The starting design was a 94-residue helical minibinder modelled against the double-stranded RNA-binding domain of ribonuclease 3 from Zunongwangia profunda.

Target: SYKSLLIEWCQKQKKEFNYQVYEDTGRDELKHFAVKLWIDKKVIAKARATSKKKAEEKASKRAYYALQN

Starting design: GEAAKEARKNRNMFKMLQEELEENKKKFEKFERKGKSEAAQEKLEKFQRKFRKFEKGVERFRNGEESSTEAIEVMHDELDDVNDAFEALVAANQ

In silico complex, binder last:
Amino acid sequence: SYKSLLIEWCQKQKKEFNYQVYEDTGRDELKHFAVKLWIDKKVIAKARATSKKKAEEKASKRAYYALQN
Amino acid sequence: GEAAKEARKNRNMFKMLQEELEENKKKFEKFERKGKSEAAQEKLEKFQRKFRKFEKGVERFRNGEESSTEAIEVMHDELDDVNDAFEALVAANQ
């Protein structure tokens, strides 16, 4: 999973990470979970999905691509 | 420098957004082959609106009409709407 890949990368680079998760009410009739992914006190990626796991995976994939050299 | 790193990040993220557009086209083509129930009609129309909005955002960025970090963030938000709308469509078509 991209979450696992991203966490391994952060550990190897000695970077701090944090997945900030909250329910996003008021958008459409579906319940949403919104995620901000912080790496070294910067928001690197955000995502929304209908489950916490999906939102975390989406944010992780976005961060992974953003961090490619 | 900082500008070069930002441009690289945006280019990488846009490459992913292009891949997501193509994957969503494939998913919808597969869905269409299954046929649609009348109960799914409202969800289908919503999905089509969300998808077209995302598709236009990708095209403007590809064509150089947009190049900002903000445009990348908007496309990610539009993609999330597309994904949610597709899930609702599939669920309504059960």

The binder's first helix lay along the target helix bearing K61, R62, Y65 and A66. Its third helix presented the acidic D77, D80, D81 and E87 to a basic target surface that included R48, K54, K58 and R62. All structures and binding outcomes here are predictions, with no experiment behind them. Each round mutated the template, meaning the best binder so far, and was compared with it.

## Round 1: M13F, E19D, E87K

Following M13F, E19D and E87K, predicted binding was far weaker. F13 kept its contact with target A66 and reached R62, but the shorter D19 lost the hydrogen bond to target Y65. K87 replaced a salt bridge to target K54 with like charges side by side, a plausible contributor to the decline.

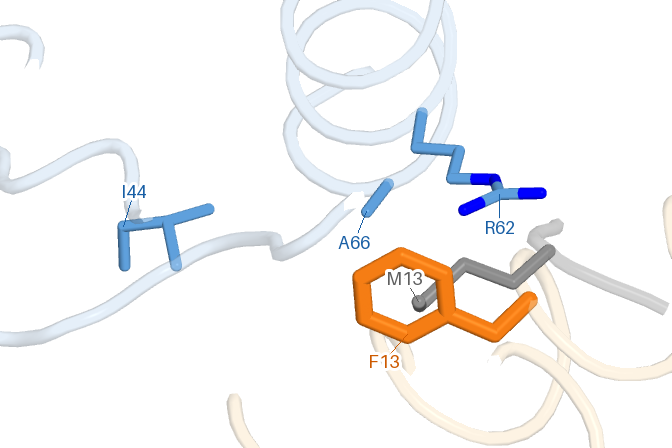
M13F near target I44, R62 and A66, with the old side chain gray, the new one orange and target residues blue. Only one of the repeated predictions is pictured each time, with dashes for its possible hydrogen bonds; only those that persist from model to model count as bonds in the text.

## Round 2: E20D, D80F, D81E

The combination of E20D, D80F and D81E was flagged as probably much looser than the template. No reliable complex emerged. Binder D80 had bridged target K58 and R62 and hydrogen-bonded to the R48 backbone, which a phenylalanine side chain cannot do, although the three mutations could not be judged separately.

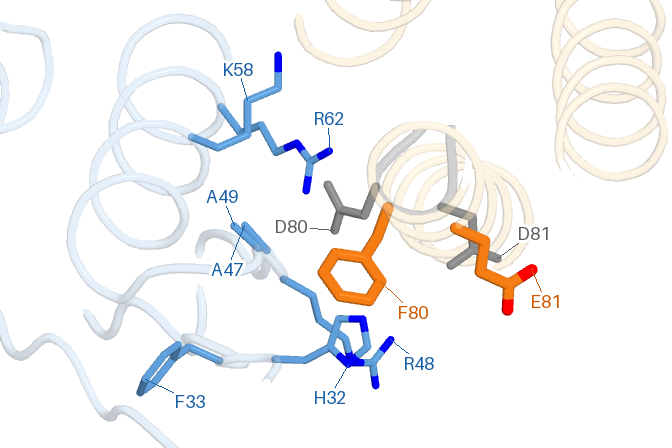
D80F and D81E near target R48, K58 and R62.

## Round 3: D77N, D80E, D81F

Modelled with the target, the D77N, D80E, D81F variant seemed a far weaker binder. N77 and F81 lost their predecessors' salt bridges to target R48, E80 only grazed its partners, and the binder shifted. Keeping the charge at position 80 did not suffice in this combination.

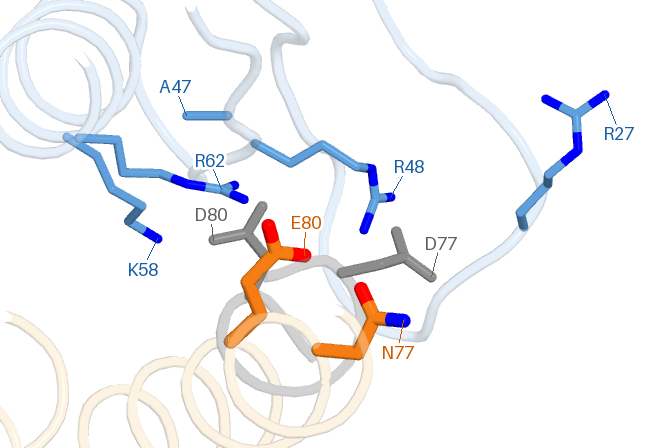
D80E and D77N near target R48, K58 and R62.

## Round 4: D81S

D81S was evaluated alone and severely hurt predicted binding. Aspartate had paired with target R27 and R48, whereas the small, neutral serine made no lasting contact. This suggested that the charge pairing mattered greatly.

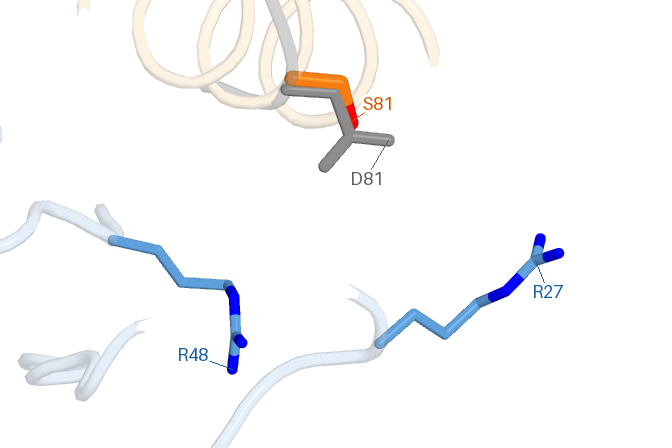
D81S near target R27 and R48.

## Round 5: E87T

When mutated by E87T, the binder was expected to bind less strongly. Glutamate had hydrogen-bonded to target T50 and formed a salt bridge with K54. Threonine did neither, presumably because it is shorter and uncharged.

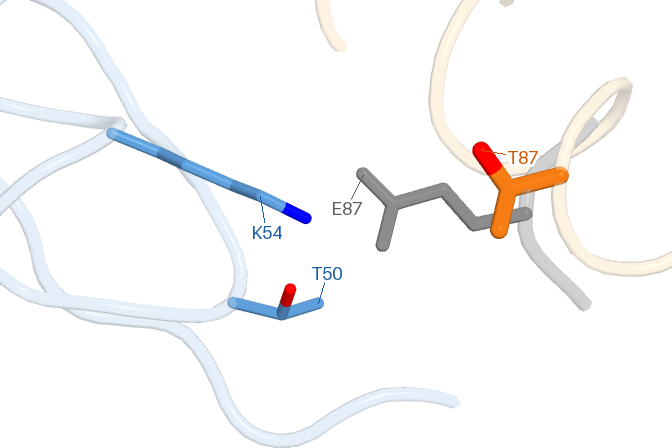
E87T near target T50 and K54.

## Round 6: L79D

The L79D variant showed better predicted binding. Leucine had only brushed target R62, but aspartate formed a salt bridge with it, and binder H76 gained a backbone hydrogen bond to the same arginine. The new acid apparently made use of a nearby positive charge, and this variant became the template.

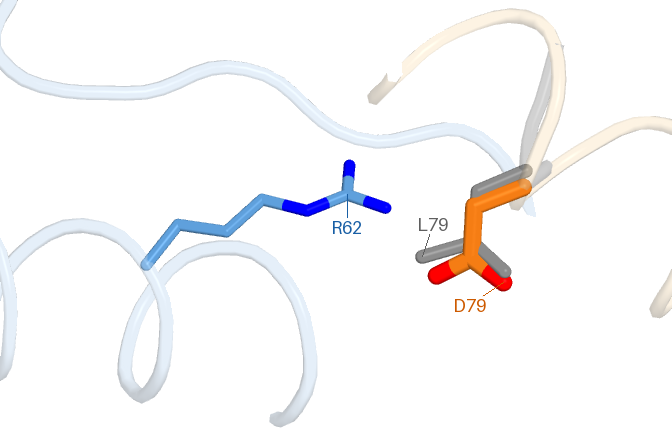
L79D beside target R62.

## Round 7: K9F, D80G, D81E

Following K9F, D80G and D81E, computed binding fell sharply. F9 added contact with target I44, but G80 gave up its hold on target R48, K58 and R62, and E81 lost the R48 salt bridge. The losses on the third helix probably outweighed any gain on the first.

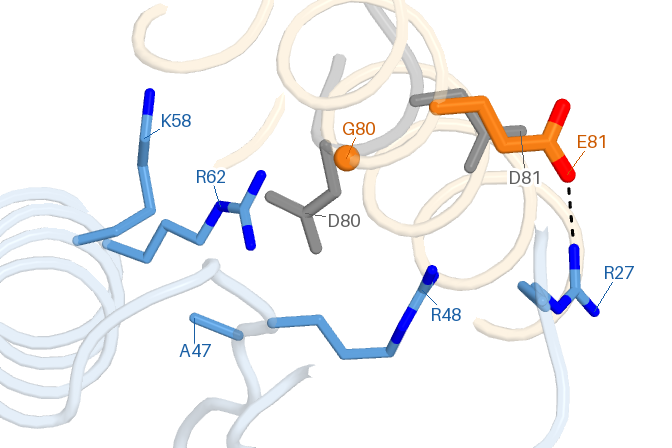
D80G and D81E near target R27, R48, K58 and R62.

## Round 8: M16W

M16W came out as probably indistinguishable from the template in predicted binding. Tryptophan rested against target K61, R62 and Y65, as methionine had. New contacts formed nearby, but binder K9 and M13 left target A66, so the gains and losses may have cancelled. The template kept M16.

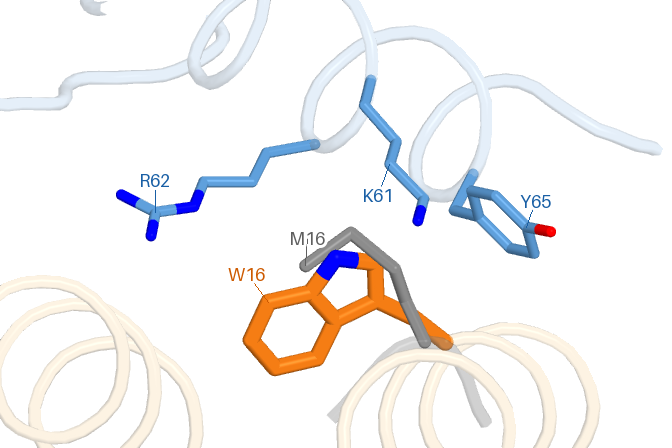
M16W near target K61, R62 and Y65.

## Round 9: K43N, D77W, D84W

The modelled K43N, D77W, D84W variant seemed no different as a binder and was not adopted. N43 lost a salt bridge to target E29. W77 kept the backbone hydrogen bond to target R48 and leaned against that residue, while W84 covered target H32, R48 and T50. Broad aromatic contact may have compensated for the lost polar interactions.

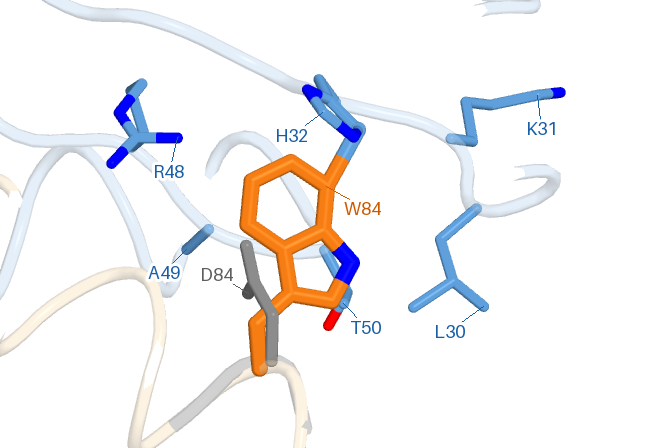
D84W near target H32, R48 and T50.

## Round 10: E87I

E87I, evaluated on its own, badly hurt predicted binding. The complex could not be modelled with confidence. Isoleucine offers neither a hydrogen bond to target T50 nor a charge for K54, which again pointed to a need for glutamate.

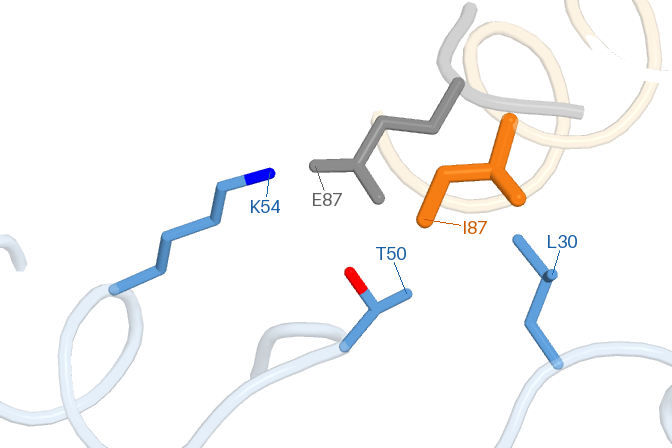
E87I overlaid on the template's pose, near target T50 and K54.

## Round 11: E20R, K43R, D84A

With E20R, K43R and D84A, the binder was expected to bind about as strongly. R20 and R43 lost the salt bridges to target K61 and E29, respectively, and A84 traded its polar bonds for simple contact with target H32. Those interactions appeared dispensable, though a new bridge from binder D77 to target R27 may have compensated. The template stayed.

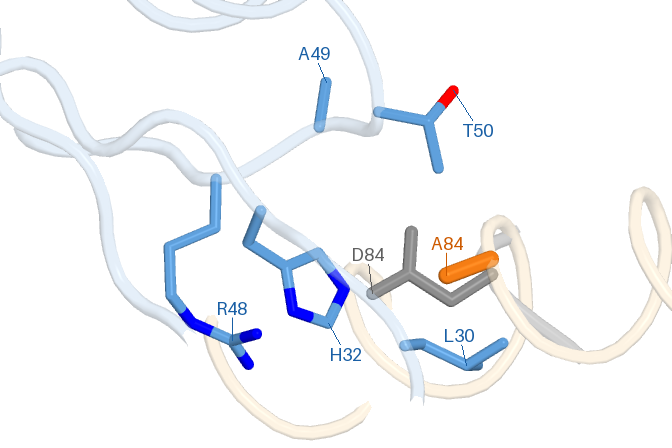
D84A near target H32 and R48.

## Round 12: K9M, A39K, E45A

The K9M, A39K, E45A variant showed better predicted binding, and all three mutations were carried forward. M9 lay against target I44 as well as A66, a nonpolar patch suited to methionine, and binder N12 gained a hydrogen bond to the A66 backbone. Positions 39 and 45 made no stable target contact before or after. K9M was therefore the likeliest contributor, but it was not tested alone.

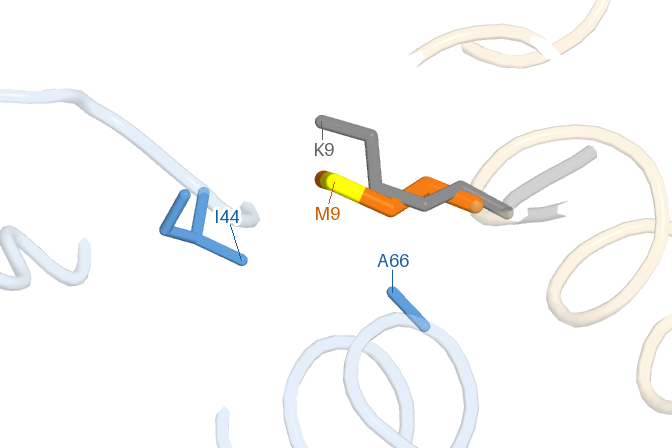
K9M near target I44 and A66.

## Round 13: D77I

Following D77I, predicted binding was far weaker. No trustworthy pose was found. Aspartate had held target R48 through a salt bridge and a backbone hydrogen bond. Since W77 had been tolerated alongside other mutations, lost charge may not be the whole explanation, and isoleucine's branched shape may have fitted poorly.

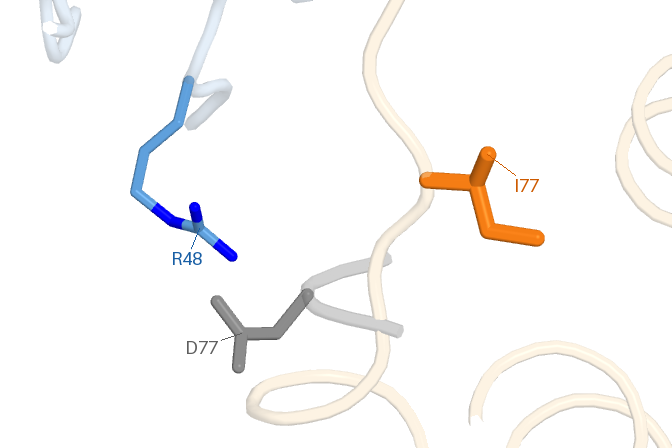
D77I overlaid on the template's pose, beside target R48.

## Round 14: K50R, E73D, D84L

Together, K50R, E73D and D84L were flagged as probably looser than the template. R50 and D73 made no lasting target contact, and L84 exchanged polar bonds for nonpolar contact with target H32, R48 and A49. Binder M9 also slipped off target I44, and N12 off A66. Other replacements at position 84 had been tolerated, so the cause remained unclear.

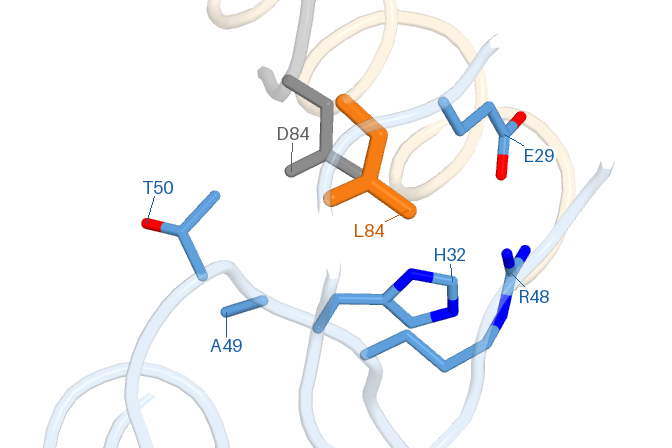
D84L near target H32, R48 and A49.

## Round 15: E20L, D81M, E87I

In the modelled complex, the E20L, D81M, E87I variant seemed a much weaker binder. Nonpolar side chains replaced the acids that had bridged target K61, R48 and K54, respectively, and hardly reached the target. The result agreed with the earlier single mutations at positions 81 and 87.

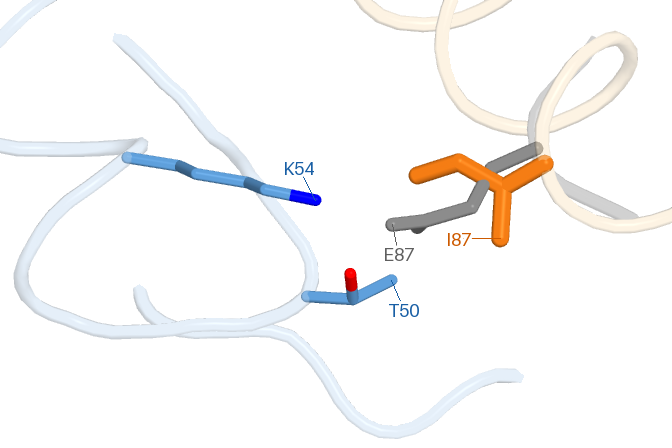
E87I near target T50 and K54.

## Round 16: M16W, K46Y, D80M

M16W, K46Y and D80M were evaluated together and greatly hurt predicted binding. No dependable complex formed. Binder K46 had paired with target E29, and D80 with target K58 and R62, and neither replacement carried a charge. M16W had been neutral earlier, making these two the likelier causes.

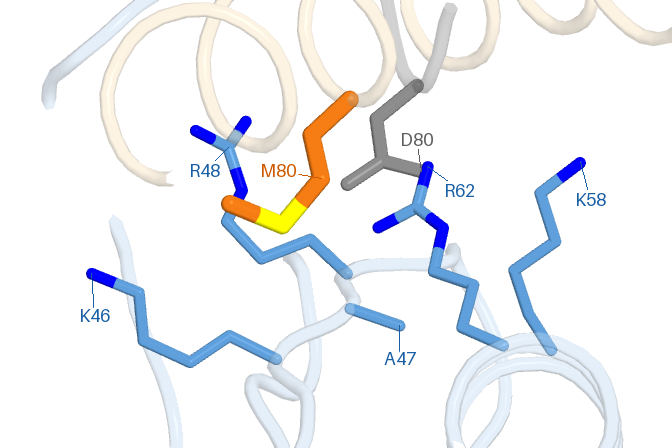
D80M near target R48, K58 and R62.

## What the predictions favor

The best design came from round 12 and carried K9M, A39K, E45A and L79D. It was predicted to bind better than the start, with a confidently modelled interface.

Final design: GEAAKEARMNRNMFKMLQEELEENKKKFEKFERKGKSEKAQEKLAKFQRKFRKFEKGVERFRNGEESSTEAIEVMHDEDDDVNDAFEALVAANQ

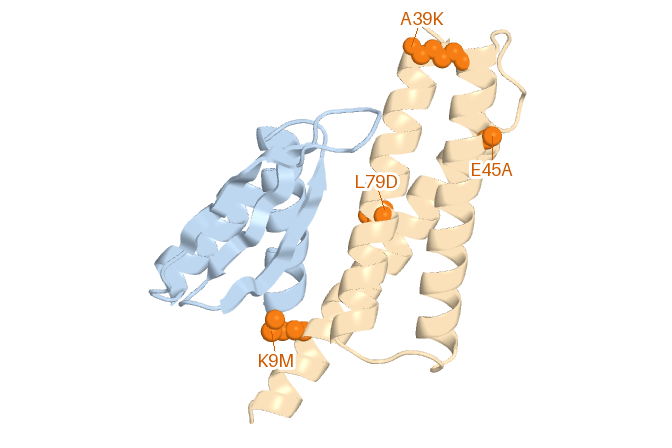
The whole final complex, with the target pale blue, the binder pale orange and side chains that differ from the start as orange spheres.

Above all, the predictions favored an acidic third helix facing the target's basic surface: D79 for target R62, D81 for R48, and E87 for T50 and K54. Binder D80, between target R48, K58 and R62, also looked central, since every variant that replaced it fared far worse, though always with other mutations present. Binder D77 was the safest choice beside target R48, while positions 20, 43 and 84 tolerated some changes.

On the first helix, the models favored nonpolar contact, with M9 against target I44 and A66, M13 against A66, and methionine or tryptophan at position 16 over K61, R62 and Y65. Binder N12 added hydrogen bonds to the target backbone. The changes to avoid were isoleucine at position 77 and any loss of negative charge at 80, 81 or 87. Even lengthening aspartate to glutamate at 80 or 81 appeared only in variants with much weaker predicted binding.